Biochemist: The target is a putative bacterial glycosyl hydrolase, possibly just one domain of it, and the starting design is a 90-residue minibinder.

Target: MIDKTKIEKEFNRIKSLGFIPSRRKHNTGIGKTFEDYLGVTENNDKLPDFDGFEVKSQRALTSSYLTLFTKSPTGPNKANTYLRDKYGEEYEEYPGLKKLHTSIFSNKFNTYKLRTGFIIVNDKENSVVRLEVKDLVTGEITDKSVYWSYEDLSKALHKKLQALFYVNAETRKVNGVEEFHYTQADIYLNPSLENLLKLIDEGKLMVDIRIGSYKSGRNKGKTHDHGTGFRIRPSDLNLLYNDTLDID

Starting binder: ELFTEEIKKEELIFYVGKEYAEAFLKEVKGEKILGIAEAWDQYYAATDKGIYVAEKDPDDENKIKVDLYLEFDEDSTAEQREKIFNKIEN

Co-folded model of the target and the binder:
């Protein structure tokens, strides 16, 4: 049973501060500044942030995708290295090293560097979400080897997204420093794998592959995985979750 | 102003939080942290030696692992190093 009383009180306190300066230098400052003002522990981001709620923040009026979680493919073994080596492109500044950054949906093949198309397929018979690869020159589907199991996706979804406190902020800049006014919040409860899979089936979920390489030193050439993101538009949060609560 | 003054532990905690700050400080072995950045949902720290990256295991085995991501050339300037470091920011 989730109790919103404490986080609602803290949100209203933070809202009453008006514009506050970012407590981080970079583009994730909006989330980290809110978390700092909540007094959230910084030593374990695998658990829900505050009172059982995962907290996510976004700029008001953005159309940007929201990362739900990151999850490496269930298989095959070393799938990210395989994908990078087979389909990736070389870094401009680091010859011989490859990266693969591409956003993939279920409703159409994308286009990666004019040669490769990727699509996500919900393979219900095998209980996996599958990455399928098309050779755009021949038009043939040439690779179906990479997948995420339903079990792994369910675990990732339920690890810390059981209850979501979603916060919007207005932003401004003062002397080059971004400031945030946290103005609105919504609570989302009871997500399900079924809902996640429906979002996939409807082409509303982005699988965002972000694979690189270590540039030099003892790890040069090893795969550096930035985390495959599972992302939706914030406007689709109500489709992932079965219940919502408003903040009064 | 990057690469001119050491970022001390308290400031590092402000940028990346306690867990990541301690992981970076352990791995850099007393090297001076001169820059800190966040890119691609990961943190990066620059020293005189190079750029370190901090990763979490997404599969719940859950340690912060810090590794040397890119080593600077010894004869590079602070301006060149800052330019390299800024290219990983988003």
């Amino acid at each position: 049973m989730i109790d919103k009383t404490k986080i609602e009180k803290e949100f209203n306190r933070i809202k009453s501060l008006g514009f506050i300066p970012s407590r981080r230098k970079h583009n994730t400052g909006i989330g980290k500044t809110f978390e700092d003002y909540l007094g959230v522990t910084e030593n374990n981001d695998k658990l829900p942030d505050f009172d059982g709620f995962e907290v996510k923040s976004q700029r008001a009026l953005t159309s940007s995708y929201l990362t739900l979680f990151t999850k490496s493919p269930t298989g095959p073994n070393k799938a990210n290295t395989y994908l990078r080596d087979k389909y990736g492109e070389e870094y401009e500044e680091y010859p011989g090293l490859k990266k693969l950054h591409t956003s993939i949906f279920s409703n159409k093949f994308n286009t990666y560097k004019l040669r490769t198309g990727f699509i996500i397929v919900n393979d219900k018979e095998n209980s996996v979400v599958r990455l399928e690869v098309k050779d755009l020159v021949t038009g043939e589907i040439t690779d179906k080897s990479v997948y995420w199991s339903y079990e792994d996706l369910s675990k990732a979804l339920h690890k810390k997204l059981q209850a979501l406190f979603y916060v919007n902020a207005e932003t401004r800049k003062v002397n080059g420093v971004e400031e945030f006014h946290y103005t609105q919040a919504d609570i989302y409860l009871n997500p399900s794998l079924e809902n996640l899979l429906k979002l996939i089936d409807e082409g509303k979920l982005m699988v965002d592959i972000r694979i690189g390489s270590y540039k030099s030193g003892r790890n040069k050439g090893k795969t550096h995985d930035h985390g495959t993101g599972f992302r939706i538009r914030p406007s689709d949060l109500n489709l992932l979750y079965n219940d919502t609560l408003d903040i009064d | 102003e990057l690469f001119t003054e050491e970022i001390k532990k308290e400031e590092l905690i402000f940028y990346v939080g306690k867990e990541y700050a301690e992981a970076f400080l352990k791995e850099v072995k007393g090297e001076k942290i001169l820059g800190i950045a966040e890119a691609w949902d990961q943190y990066y720290a620059a020293t005189d030696k190079g750029i370190y990256v901090a990763e979490k295991d997404p599969d719940d085995e859950n340690k912060i692992k810090v590794d040397l991501y890119l080593e600077f050339d010894e004869d590079s300037t602070a301006e060149q190093r800052e330019k390299i470091f800024n290219k990983i920011e988003n």

What is the site like?

Structural biologist: It is mostly strands and loops, rich in lysine, arginine, histidine and tyrosine. Every structure and change in binding we discuss comes from computation, not measurement. Each candidate is compared with the baseline, the best design up to that point.

Biochemist: Would A39V be a predicted step backward for this binder?

Structural biologist: No, a step forward, and it becomes the baseline. In the binder's first strand, A39 has no steady contact, while valine grazes target H226. The pose shifts: binder W40 gains target T70, and binder E38 loses target H26 and T28. The benefit may come from that repositioning more than from valine's own contact.

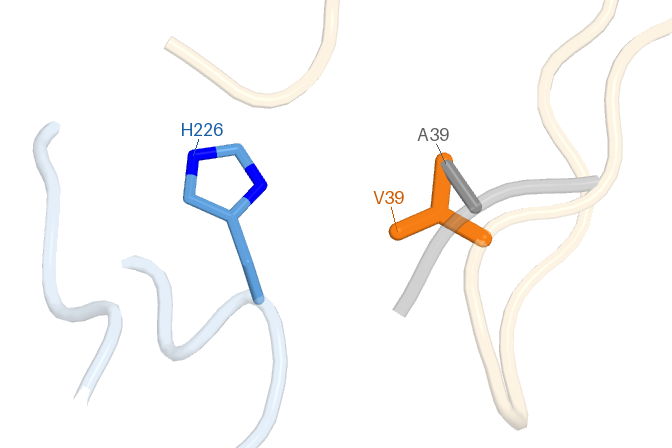
Binder mutation A39V near target H226, with the old binder laid onto the new pose; the old side chain is gray, the new one orange and target residues blue. Each close-up shows one of several predicted models, with close polar atoms joined by dashes; some don't hold up in repeat predictions, and the text doesn't count them.

Biochemist: Is the Y15W variant predicted to bind more strongly or weakly than the baseline?

Structural biologist: Neither, it is about on par, so Y15 stays. Either ring rests against target R24 from the binder's first helix, and the larger one finds no new partner.

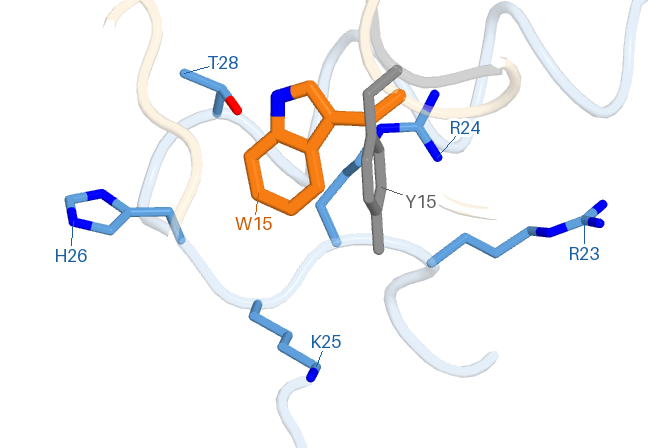
Binder mutation Y15W beside target R23, R24, K25, H26 and T28.

Biochemist: Say we engineered E89F into the binder. Gain, loss, or no real change in predicted binding?

Structural biologist: A large loss. Binder E89, in the C-terminal loop, forms a salt bridge with target R210. Phenylalanine cannot supply that charge, which may be why the variant has no reliable placement.

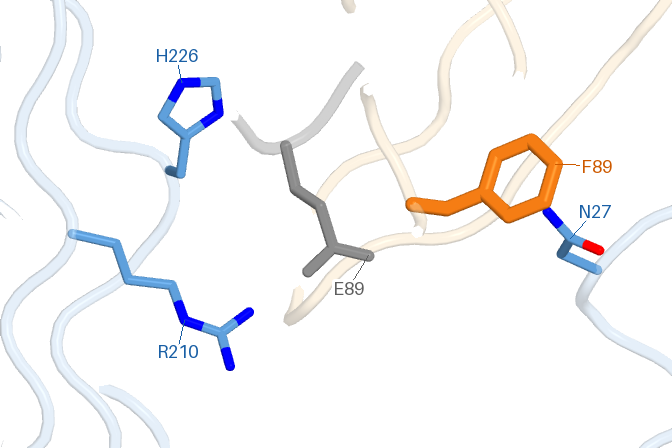
Binder mutation E89F near target N27, R210 and H226, with the variant laid onto the earlier pose.

Biochemist: Would Q42H, Y43F and N90I together set predicted binding back?

Structural biologist: Yes, severely. In the binder's second strand, Q42 hydrogen-bonds to target H224 and the D225 backbone, and Y43 to target K32. Binder N90 only brushes target Y91 and H101. Phenylalanine lacks tyrosine's hydroxyl, but with three mutations and no trustworthy pose, I cannot assign blame.

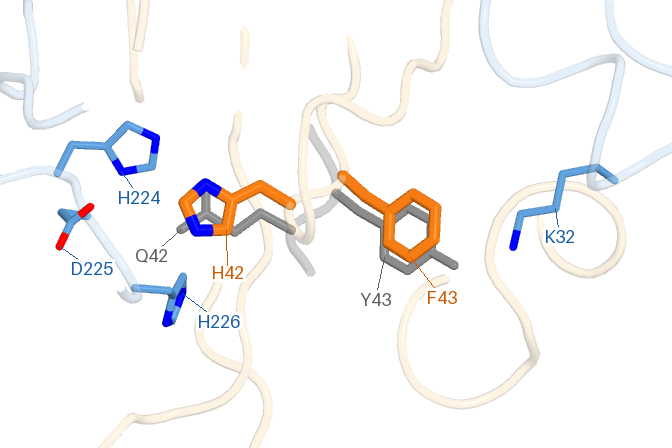
Binder mutations Q42H and Y43F with target K32, H224, D225 and H226.

Biochemist: With W40Q, L70H and E89Y, is the binder modelled as stronger or weaker?

Structural biologist: Far weaker, with no dependable pose. The binder's loop residue W40 lies across target T67, T70, R210 and H226 through G229. Binder L70 sits against target Y94 and K215, and binder E89 pairs with target R210. Removing a broad ring, a hydrophobic contact and a charge together is plausibly too much.

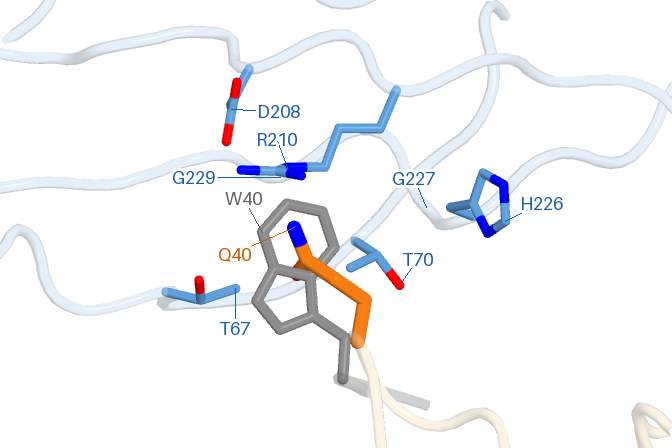
Binder mutation W40Q among target T67, T70, D208, R210, H226, G227 and G229.

Biochemist: Suppose we put in L68N. Predicted gain, loss, or no real change?

Structural biologist: A large loss. From the binder's fourth strand, L68 covers target S216 and G217. A polar amide is probably a poor substitute against that small-residue loop, though the variant docks too uncertainly to show its contacts.

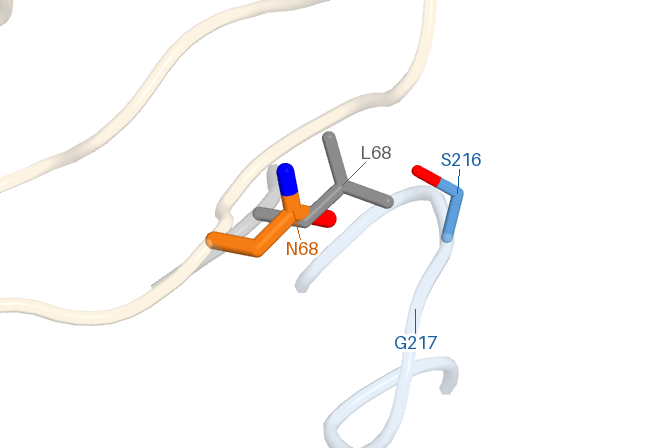
Binder mutation L68N beside target S216 and G217.

Biochemist: Would E5L, Q42F and N90I be a step backward in the predictions?

Structural biologist: No, a step forward, and all three enter the baseline. Binder F42 trades glutamine's hydrogen bonds for packing along target H224, D225 and H226. Binder I90 settles against target R210 and H224, with backbone hydrogen bonds to Y91 and H101. Binder E89 now pairs with target K99 and touches Y91. Loop position 5 makes no steady contact either way. The new packing is the likely explanation, but no mutation is isolated, and N90I also appears in an earlier losing candidate.

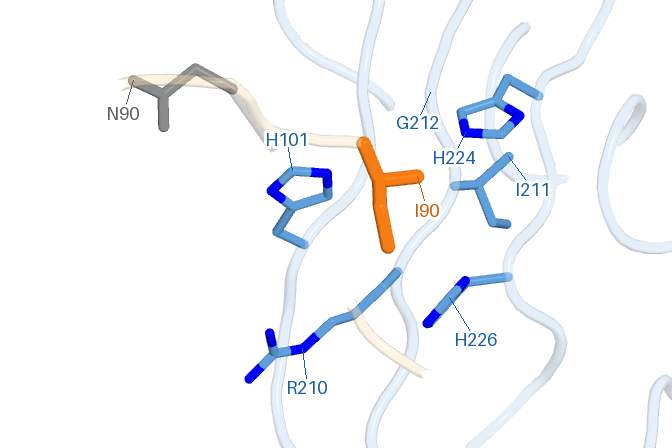
Binder mutation N90I near target H101, R210, H224 and H226, with the old binder laid onto the new pose.

Biochemist: Is a candidate with E19P, E89M and I90L expected to be stronger or weaker?

Structural biologist: Weaker. Binder M89 gives up target K99 and Y91 and just skims R210, while binder L90 keeps only the backbone bond to target H101. The pose moves, and binder E27 loses its salt bridge to target R218. Position 19 has no steady contact, although proline could disturb its helix.

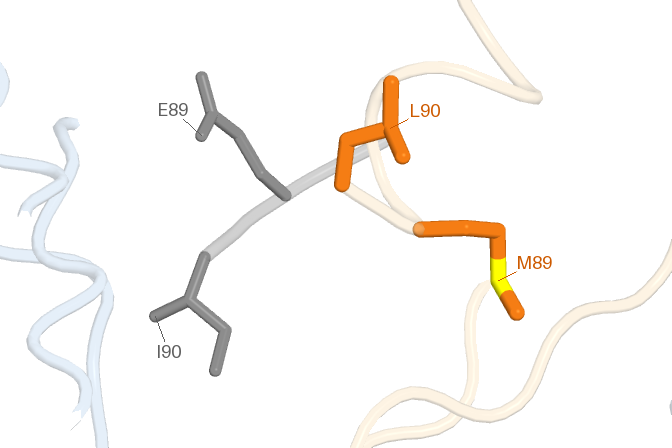
Binder mutations I90L and E89M, with the old binder laid onto the new pose and no target residue close enough to draw.

Biochemist: Say we introduced F42H alone. Gain, loss, or no change in computed binding?

Structural biologist: A loss. Histidine hydrogen-bonds to the target's D225 backbone but drops phenylalanine's packing along H224 to H226, and binder I90 loses target H224 too. New hydrogen bonds elsewhere do not compensate. This single mutation suggests that nonpolar packing suits position 42 better than a polar link.

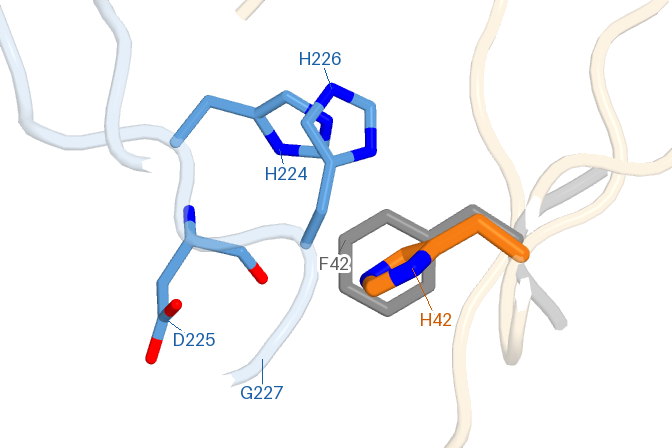
Binder mutation F42H against target H224, D225, H226 and G227.

Biochemist: Would L2F, E55F and D67N push predicted binding backward?

Structural biologist: No, forward, and they join the baseline. In the binder's fourth strand, D67 bonds with target R218 and N219, whereas N67 packs against and hydrogen-bonds to target Y214. Binder E55, one strand earlier, gives up its own hydrogen bond to that tyrosine, and F55 only grazes it. Position 2 has no steady contact, and binder K87 gains a salt bridge to target E93. Neutral neighbors may suit target Y214 better than two acids, but the credit cannot be divided.

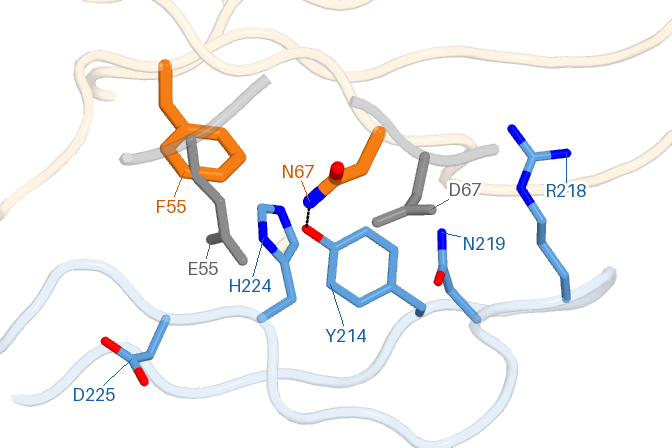
Binder mutations D67N and E55F near target Y214, R218, N219, H224 and D225.

Biochemist: Do W40F, D73P and I90Q make a stronger or weaker binder in the model?

Structural biologist: Much weaker. In a shifted pose, binder F40 keeps target R210 and adds T67 and R231. Binder Q90 merely brushes target K99 and H101, losing isoleucine's packing and backbone bonds. Loop position 73 has no steady contact. I suspect position 90, but the smaller ring or the proline could contribute.

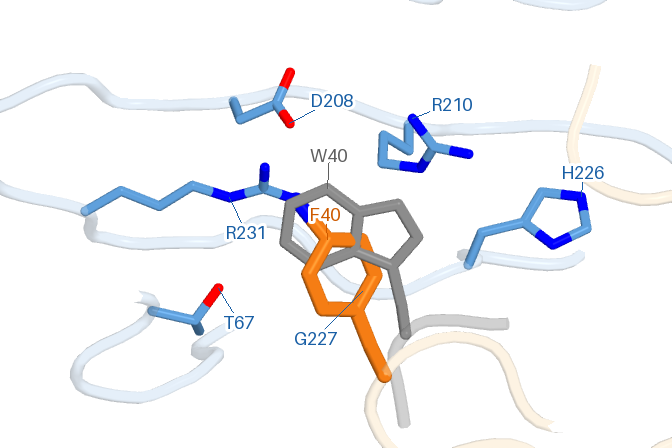
Binder mutation W40F near target T67, R210, H226 and R231, with the old binder laid onto the new pose.

Biochemist: Say we put Y15W into this baseline. Predicted gain, loss, or no real change?

Structural biologist: A loss this time. Binder Y15 now rests on target K25, and tryptophan touches both R24 and K25. The contacts do not explain the drop, but evidently a mutation's effect can depend on its background.

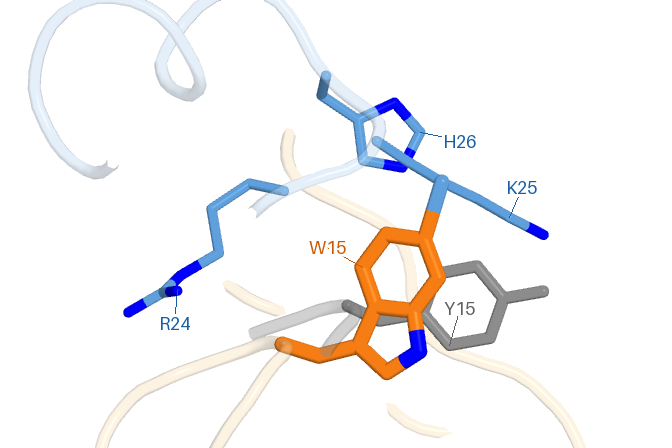
Binder mutation Y15W beside target R24, K25 and H26.

Biochemist: Would F14E, F42Q and L70Q be a predicted step backward?

Structural biologist: Yes, a big one. Binder E14 exchanges packing on target R23 for a backbone bond to R24. Binder Q42 returns to hydrogen bonding with target H224 and D225, and binder Q70 keeps target Y94 and K215 while adding a bond to Y94. Hydrogen bonds apparently cannot replace these three hydrophobic side chains at once, which fits the F42H result.

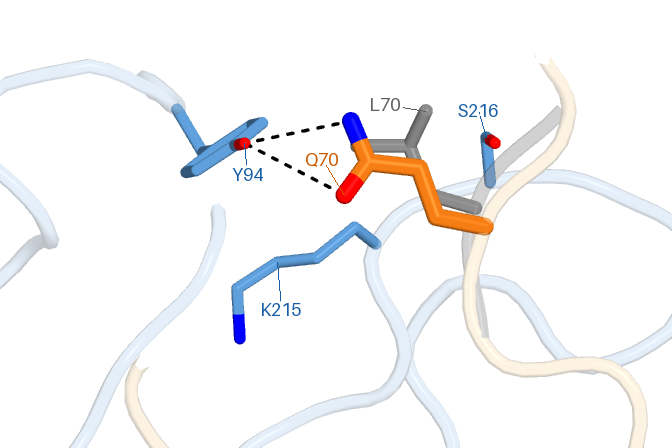
Binder mutation L70Q with target Y94, K215 and S216.

Biochemist: Is the E38N, E61Y and E89R variant predicted to be stronger or weaker?

Structural biologist: Far weaker. In the binder's first strand, N38 keeps target H26 but loses T28. The binder's loop residue Y61 swaps a salt bridge with target K160 for packing and a hydrogen bond to target T70. Binder R89 pairs with target E93 instead of K99, and binder I90 loses target H101 and H224. Removing three acids from a binder facing so many basic residues is probably costly.

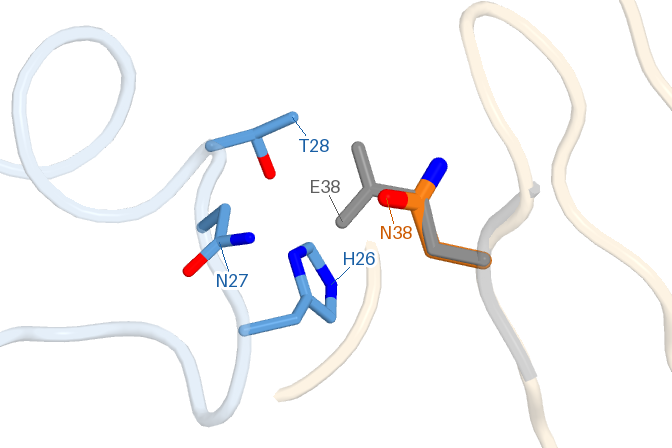
Binder mutation E38N beside target H26, N27 and T28.

Biochemist: Suppose we made E61D. Gain, loss, or no real change in expected binding?

Structural biologist: No real change, so E61 stays. Aspartate preserves the salt bridge to target K160, suggesting this loop tolerates a shorter acid.

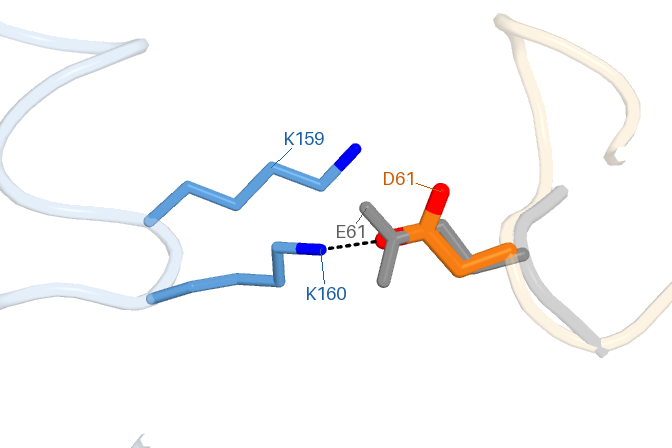
Binder mutation E61D near target K159 and K160.

Biochemist: Would E89L be a step backward for predicted binding?

Structural biologist: Yes, it worsens sharply. Binder residue 89 leaves target K99 and Y91 and ends up on H26 as the pose shifts. Binder E27 loses target R218, and binder E38 loses target T28. Taken with E89F, this suggests the glutamate helps hold the whole binder in place.

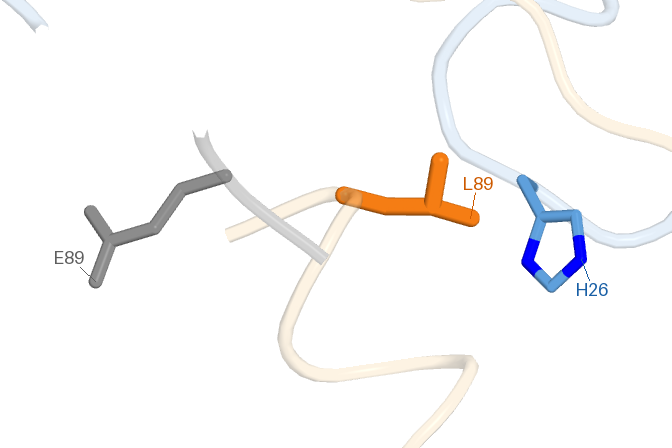
Binder mutation E89L near target H26, with the old binder laid onto the new pose.

Biochemist: Is Y15S modelled as stronger or weaker than the baseline?

Structural biologist: Neither, about level, so Y15 remains. Serine only skims target K25 and H26. Binder F14 gains a backbone hydrogen bond with target K25, while binder E38 loses target T28. A ring at position 15 seems dispensable.

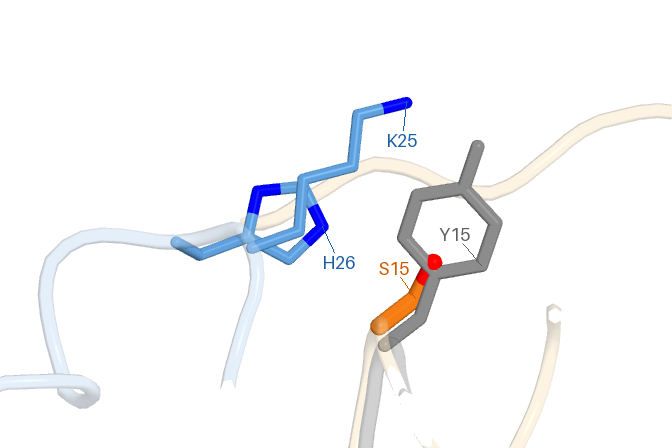
Binder mutation Y15S beside target K25 and H26.

Biochemist: Which design comes out best overall?

Structural biologist: The one carrying L2F, E5L, A39V, Q42F, E55F, D67N and N90I. It is predicted to bind far better than the start, with a confidently modelled interface.

Final binder: EFFTLEIKKEELIFYVGKEYAEAFLKEVKGEKILGIAEVWDFYYAATDKGIYVAFKDPDDENKIKVNLYLEFDEDSTAEQREKIFNKIEI

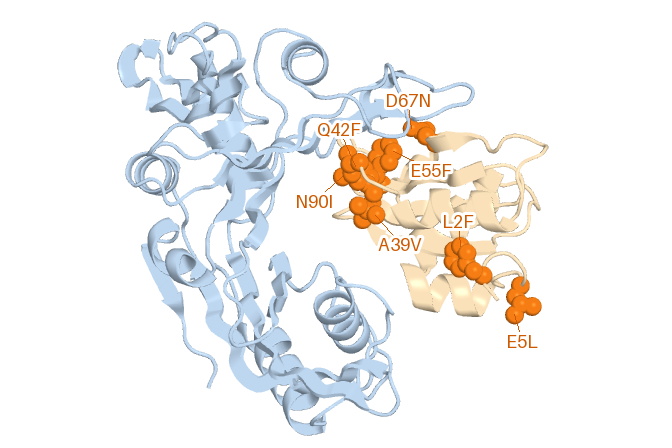
The whole final complex, with the target pale blue, the binder pale orange and side chains that differ from the start as orange spheres.

Biochemist: So what does this target want from a binder?

Structural biologist: The predictions favor a hydrophobic center with acids around it. Single mutations support valine at binder position 39, phenylalanine at 42 against target H224 to H226, leucine at 68 by the target's S216 to R218 loop, and glutamate at 89 facing target K99. Evidence from combinations points to binder W40 and I90 on target R210, N67 on target Y214, L70 on target Y94 and K215, and F14 on target R23. Binder Y69, never varied, also lies along target Y214, K215 and H224.

Either acid serves at binder position 61 opposite target K160, and position 15 accepts serine, though tryptophan there is neutral at best. The predictions argue against replacing the charge at 89 with a hydrophobic side chain, or trading the nonpolar residues at 42 and 68 for polar ones.